Reading the interface between a nanobody and a DUF4625 protein

The target is a DUF4625 domain-containing protein from Flavobacteriaceae, and the sequence shown may be just one domain of it. The binder is a 123-residue nanobody. Every structure and binding effect described here is computed; none is measured.

Target sequence: MKTNIKLLALFLSLGIFFQSCSSDDDGGGTIDAPVITDFEYGEGDAHSTEPVAYKGSDLHIEAEIYAEGVISSITLEIHSHDLVPADDEVDWDFEQVYDGSKYQVINAEFHEHIDIPSNVPSGEYHVELIVTDELGNTTVAEGHLEILDPII

Starting nanobody: QVQLVESGGGLVQAGGSLRLSCAASGRTSYPRFMAWFRQAPGKEREFVAAVVGRRTTNYADSVKGRFTISRDNAKNTVFLQMNSLKPEDTAVYYCAAAFGVSASISEDQYDYWGQGTQVTVSS

In silico complex, binder last:
């Protein structure tokens, strides 16, 4: 008998979200920060919900980016907090900045590949995509990536 | 609840340097965005610099090449190294923090603020 009140509040909250999408008008003096959607990454053609990749393999990264203020730069960052390299391994602290004309647009399909080194520790990595517009507004998308040993 | 405490302000001659610090406390997670703003007498508060995540930085045009924002190993402290200071850099400098996914050069995007530290650059 008490669950009806919480369900009503939940529906009202969802309704408010739907009514307020795309609220900014052109007459305002403010430019919204970039919007990142469909941020996905993993091995090759993986569009799976489990972002997994293998040492020595290709890592595919995709996102849809809308920046009313025009994209200035996109930074892809990958690192781990807790992994200890073995004697024949090195820590992997990856950063790539994309500040060329390819992405200096309002609407971009971010689509890049990077090679995962074969000599980095397997385990959990943090992936960040950082988008800055020409006004300095910045948005971050983030998630996990599991890097595995190759299948023998 | 995050508390931000600035330090390192003072009086310096034009062409000199100062290093500001901002210590964050009160939460175990560190903010995704840490920034410096400044307010000169009679002016609105303006964006100076931000660090996003571990080391991605953004600067106001007026300070590019002279100021460097950084975050230390503890990740609860951010610094502003100010070199080649000019009288127009005279202001109260405020540290700000945001935990959301986005922040802008506008102060209304930042949830937590320090009380400020005075920087005075004499000619």
């Amino acid at each position: 008998m008490k669950t009806n009140i919480k369900l009503l509040a939940l529906f009202l909250s969802l309704g408010i979200f739907f009514q307020s999408c795309s609220s900014d008008d052109d007459g305002g003096g403010t430019i919204d920060a970039p919007v990142i959607t469909d941020f996905e990454y993993g091995e090759g053609d993986a569009h799976s919900t489990e972002p997994v990749a293998y040492k020595g393999s290709d890592l595919h990264i995709e996102a849809e980016i809308y920046a009313e203020g025009v994209i200035s730069s996109i930074t892809l960052e990958i690192h781990s907090h807790d992994l200890v390299p073995a004697d024949d391994e090195v820590d992997w602290d990856f950063e790539q900045v994309y500040d060329g004309s390819k992405y200096q647009v309002i609407n971009a399909e971010f689509h890049e590949h990077i090679d995962i080194p074969s000599n980095v520790p397997s385990g959990e990595y943090h992936v960040e995509l950082i988008v800055t517009d020409e006004l300095g507004n910045t948005t971050v998308a983030e998630g996990h990536l599991e890097i595995l040993d190759p299948i023998i | 609840q995050v508390q931000l405490v600035e330090s390192g302000g003072g009086l310096v001659q034009a062409g000199g340097s100062l290093r500001l610090s901002c210590a964050a406390s009160g939460r175990t997670s560190y903010p995704r965005f840490m920034a410096w703003f400044r307010q000169a007498p009679g002016k609105e508060r303006e964006f100076v610099a931000a660090v996003v995540g571990r080391r991605t930085t953004n600067y106001a045009d007026s300070v590019k090449g002279r100021f460097t924002i950084s975050r230390d190993n503890a990740k609860n402290t951010v610094f502003l190294q100010m070199n080649s200071l000019k009288p127009e850099d005279t202001a109260v400098y405020y540290c700000a923090a945001a935990f959301g996914v986005s922040a802008s050069i506008s102060e209304d995007q930042y949830d937590y603020w320090g009380q400020g530290t005075q920087v005075t650059v004499s000619s």

Residues are numbered sequentially along each chain, without an antibody numbering scheme.

The starting design sits against a surface made mostly of β-strands. In CDR3, V101 and A103 make backbone-to-backbone hydrogen bonds with target V140 and T138, much as a neighboring strand would. Binder S102 hydrogen-bonds to target T139, while binder S104 and I105 rest against target N137 and G136. In CDR1, R32 lies on target V140 and forms a salt bridge with target E142, and F33 rests on target T138.

CDR2 covers the adjoining surface. Its V52 touches target I130 and T138, its T56 touches target I130, and its N58 hydrogen-bonds to the backbone of target G136. Binder R54 meets target H79 and D93, and binder R55 pairs with target D93 and E95.

Each step mutates the parent, meaning the best design so far. All mutations are in the binder.

Step 1. The R54→N variant is predicted to leave this binder far less able to bind the target. In the parent, this CDR2 arginine lies against target H79, hydrogen-bonds to it and makes a salt bridge with target D93. The variant has no reliable pose, so its contacts cannot be read. Asparagine is shorter and uncharged, which suggests that polarity alone cannot replace arginine's reach and charge. The parent stays.

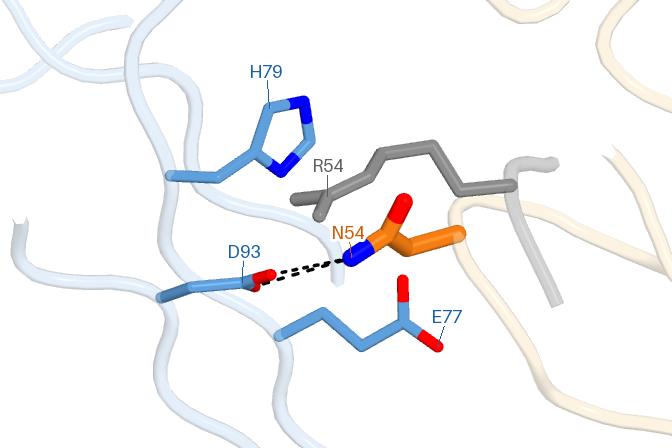
R54→N near target E77, H79 and D93, with the old side chain gray, the new one orange and target residues blue. In every panel, a dashed line is a polar contact in that particular model; the text counts only contacts that most of the models share.

Step 2. On this prediction, F33→W would make binding much weaker. The CDR1 phenylalanine rests on target T138, and with tryptophan the complex cannot be modelled with confidence. The larger double ring may not fit beside the target strand that CDR3 pairs with. F33 is retained.

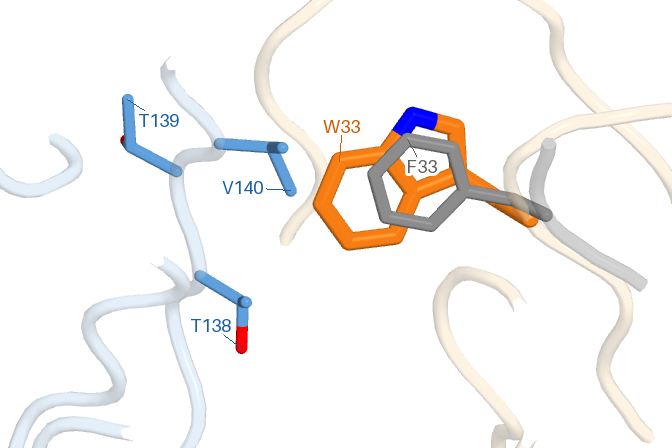
F33→W near target T138, T139 and V140.

Step 3. G53→R is flagged as probably tighter than the parent in the model. The CDR2 glycine has no lasting contact with the target. Arginine lies against target E128, I130 and V140 and forms salt bridges with target E128 and E142. Its hydrocarbon stem suits the two nonpolar residues and its charged tip suits the glutamates, a likely source of the gain. R53 is carried forward.

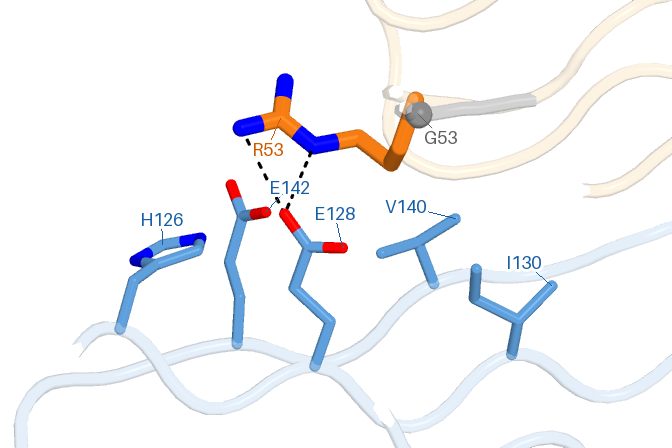
G53→R near target E128, I130, V140 and E142, with the old binder laid onto the new pose.

Step 4. The S102→T variant is expected to leave the binder less able to bind. The CDR3 serine both rests on target T139 and hydrogen-bonds to it. Threonine keeps the hydrogen bond but packs against target A33 instead. These contacts do not clearly explain the loss, though an extra methyl group might sit awkwardly between the two residues that pair with the target backbone. Serine stays.

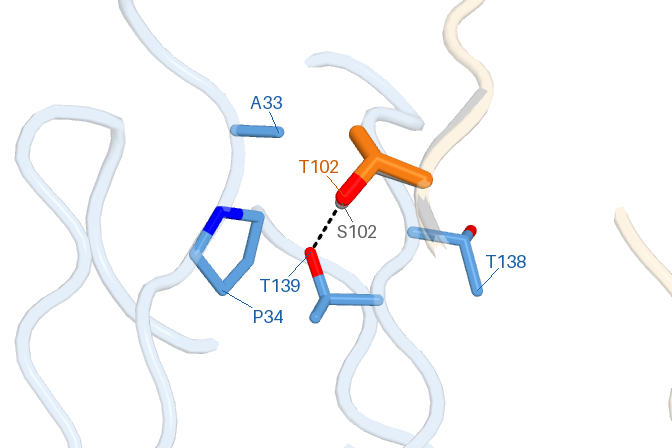
S102→T near target A33, P34, T138 and T139.

Step 5. On this prediction, R32→Y would make binding about the same. Both side chains lie on target V140, and tyrosine replaces the salt bridge to target E142 with a hydrogen bond. This CDR1 position appears not to need a charge, perhaps because binder R53 already offers one to that glutamate. With no clear gain, the parent keeps R32.

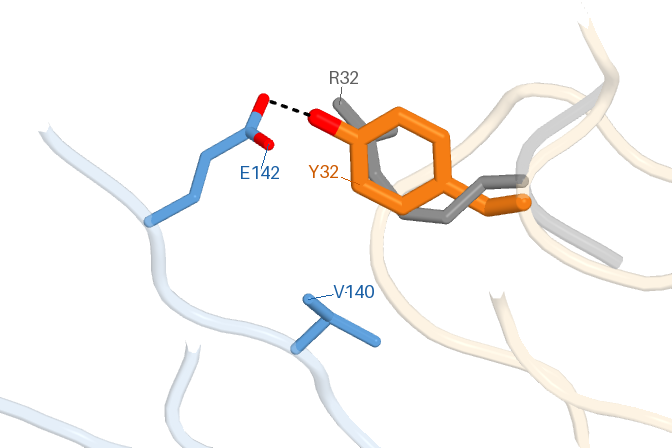
R32→Y near target V140 and E142.

Step 6. I105→R comes out as probably tighter than the parent in the prediction. Arginine rests on target G136, just as isoleucine does in this CDR3 position. The pose shifts, and binder N58 loses its hydrogen bond to the target G136 backbone, while binder S104 loses its packing on target N137. The contacts do not account for the improvement. A positive charge may suit this acidic target generally, but no new salt bridge appears. R105 joins the parent.

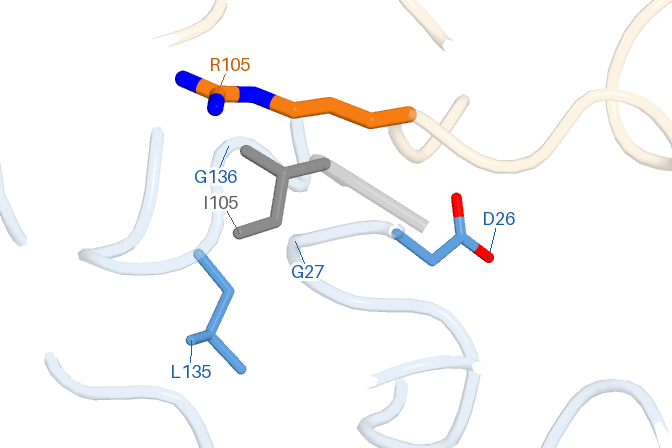
I105→R near target D26, G27, L135 and G136.

Step 7. The S104→I variant is predicted to be much less able to bind the target. By now this CDR3 serine only grazes target G136 and N137, yet isoleucine leaves no dependable pose. A position with little contact can still be constrained: a bulky, branched side chain may crowd the target or disturb the loop's shape. The mutation is dropped.

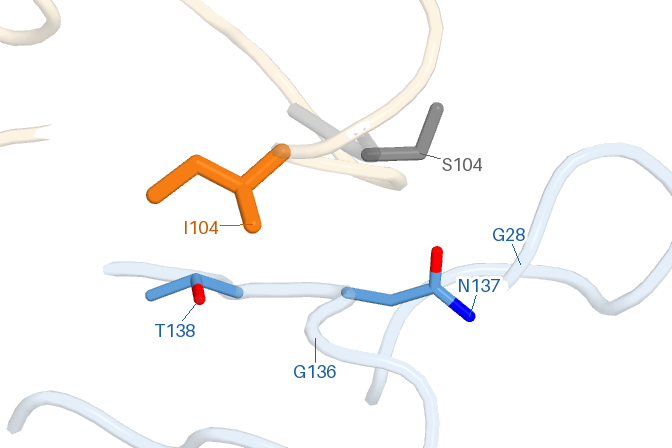
S104→I near target G136, N137 and T138, with the variant laid onto the earlier design's pose.

Step 8. By this prediction, F33→L would make binding far weaker. Phenylalanine's contact with target T138 gives way to a complex with no trustworthy placement. Leucine is hydrophobic too, but smaller and not flat. Taken with the tryptophan result, this suggests that the position selects for shape as well as nonpolar character. F33 remains.

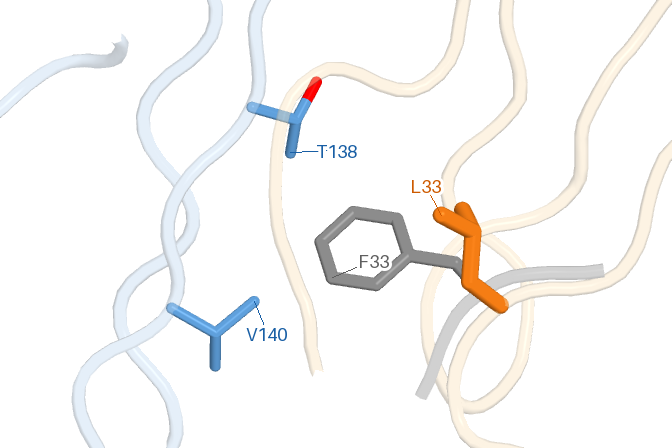
F33→L near target T138 and V140.

Step 9. R55→A is flagged as probably far looser than the parent in the model. The CDR2 arginine forms salt bridges with target D93 and E95, whereas alanine only brushes target E77 and E95. Elsewhere, binder R54 loses a salt bridge that it makes to target E77 in the parent, and binder R105 leaves target G136. R55 therefore seems both to complement the acidic patch and to help seat the rest of the binder. It is kept.

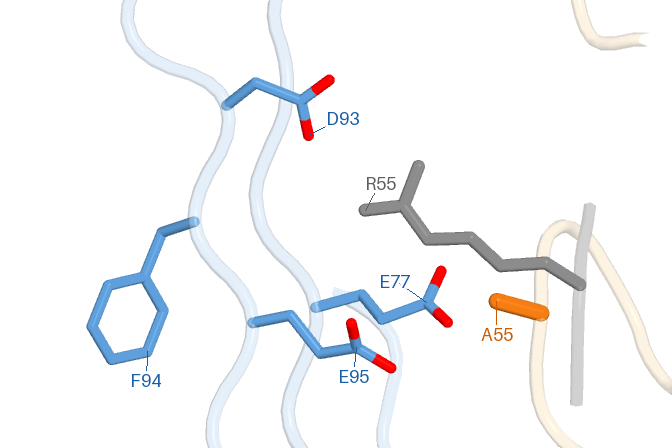
R55→A near target E77, D93 and E95.

Step 10. The F33→Y variant is expected to be less able to bind the target. Tyrosine preserves the packing on target T138 and adds a hydrogen bond to that residue's backbone, so the contacts alone do not explain the decline. Burying a hydroxyl may cost more than the new bond repays. Tyrosine is the closest in shape to phenylalanine of the replacements tried and does the least harm, consistent with a snug site. The parent is unchanged.

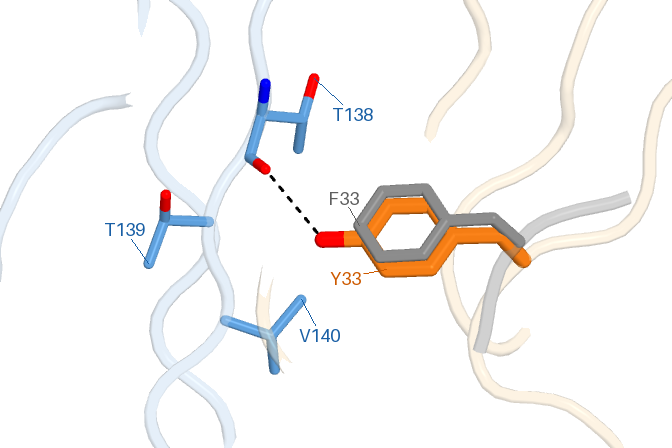
F33→Y near target T138, T139 and V140.

Step 11. On this prediction, S104→D together with S106→I would make binding much weaker. Both CDR3 serines make only glancing contact, S104 with target G136 and N137, and S106 with target D26. The double mutant cannot be placed with confidence. Aspartate brings negative charge toward an acidic target and isoleucine adds bulk, but their effects cannot be separated here. Neither is carried forward.

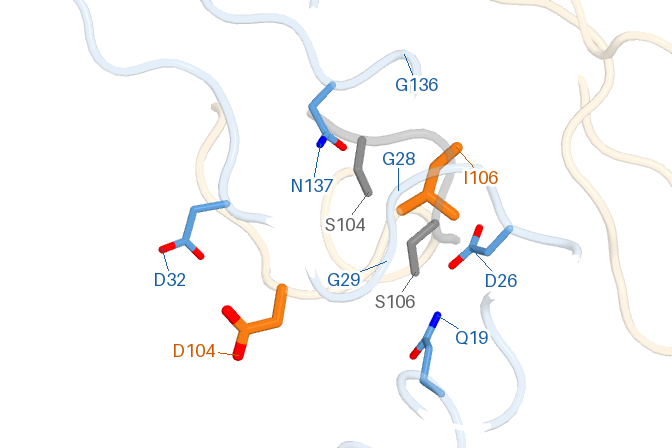
S104→D and S106→I near target D26, G136 and N137, with the variant laid onto the earlier design's pose.

Step 12. R53→G with S102→T is modelled as probably far looser than the parent. Glycine gives up the salt bridges to target E128 and E142 and the packing on target I130 and V140, and only skims target E77 and E128. Threonine touches target A33 and T139 but lacks serine's hydrogen bond. The pose moves, and binder R54 loses its salt bridge to target E77 and its hydrogen bond to target H79. Steps 3 and 4 suggest that both mutations contribute. The parent stands.

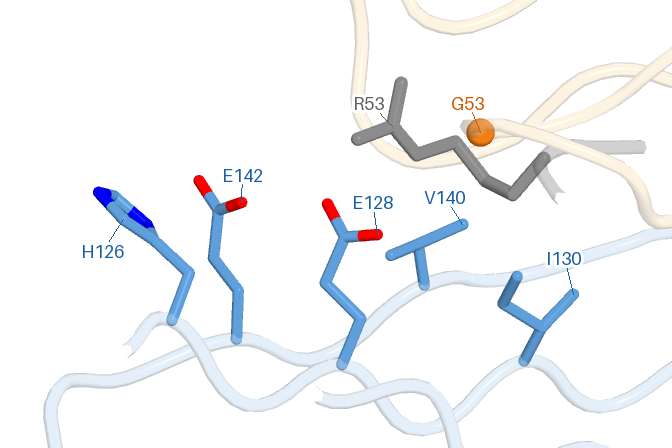
R53→G near target E128, I130, V140 and E142.

Step 13. The R54→P variant is predicted to leave the binder far less able to bind. The parent's arginine bridges to target E77 and D93, besides resting on and hydrogen-bonding to target H79. Proline yields no credible pose. It cannot supply those polar interactions, and its ring may also distort CDR2. R54 stays.

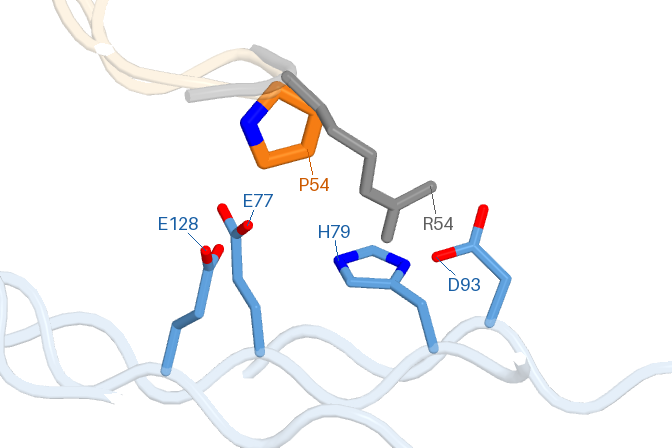
R54→P near target E77, H79, D93 and E128.

Step 14. On this prediction, R54→L would make binding much weaker. Leucine still lies against target H79, but the hydrogen bond and the salt bridges to target E77 and D93 are gone, and the pose shifts. Packing alone seems insufficient. Asparagine, proline and leucine all lack a long, positively charged side chain, the simplest explanation for their shared outcome. Arginine is retained.

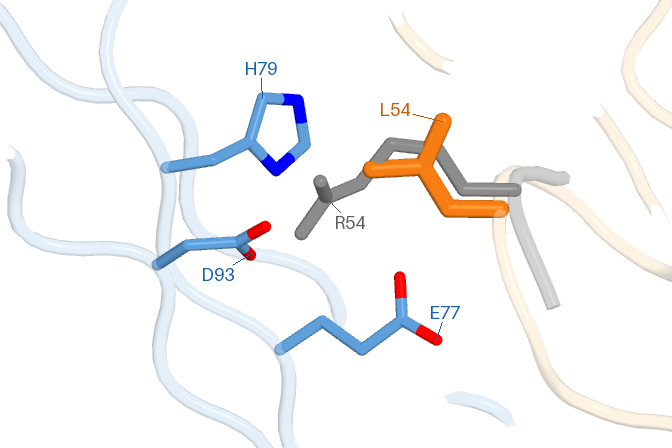
R54→L near target E77, H79 and D93.

Step 15. T56→V with S104→G is flagged as probably tighter than the parent in the model. In CDR2, valine exchanges threonine's hydroxyl for a methyl, keeps the contact with target I130 and adds one with target T75. In CDR3, glycine grazes target G136 and N137 as serine does. Binder N58 regains its hydrogen bond to the target G136 backbone and binder Q109 gains one to target N137, while binder R105 loses contact with target G136. Better nonpolar packing, a less crowded loop or both could be responsible, since neither mutation is tried alone. Both are carried forward.

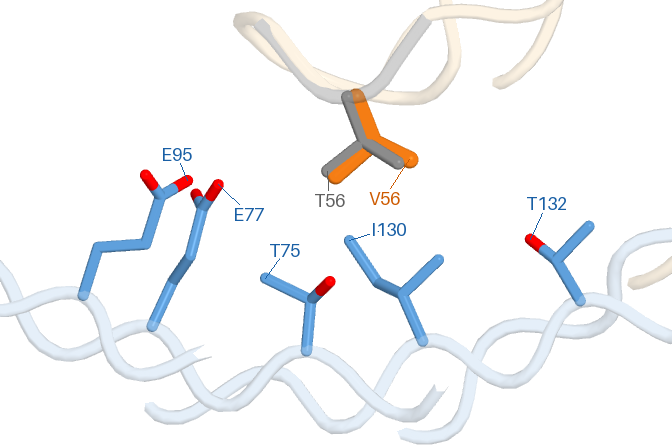
T56→V near target T75, E77, E95, I130 and T132.

The best design overall carries G53→R, T56→V, S104→G and I105→R. It is predicted to bind far better than the starting nanobody, and its interface is modelled with confidence.

Final nanobody: QVQLVESGGGLVQAGGSLRLSCAASGRTSYPRFMAWFRQAPGKEREFVAAVVRRRVTNYADSVKGRFTISRDNAKNTVFLQMNSLKPEDTAVYYCAAAFGVSAGRSEDQYDYWGQGTQVTVSS

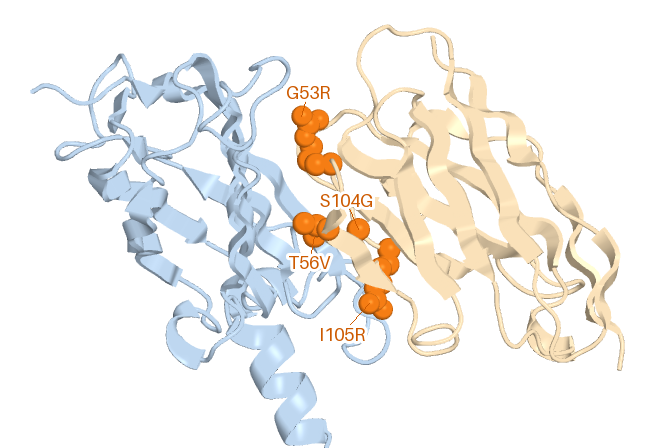
The whole final complex, with the target pale blue, the binder pale orange and side chains that differ from the start shown as orange spheres.

For this target, the predictions favor a run of arginines in CDR2. Binder R53 spans target I130 and V140 and pairs with target E128 and E142. Binder R54 and R55 engage the acidic patch of target E77, D93 and E95, with R54 also holding target H79. Every variant that removes one of these arginines fares far worse.

They also favor keeping the backbone pairing of binder V101 and A103 with target V140 and T138, with serine rather than threonine at binder 102. Binder 33 does best as phenylalanine against target T138, and binder 32 accepts arginine or tyrosine. Valine at binder 56 and glycine at binder 104 are supported as a pair, and arginine at binder 105 is favored for reasons the contacts leave unclear. The changes to avoid are stripping positive charge from CDR2, altering the ring at binder 33, and adding bulk at binder 104.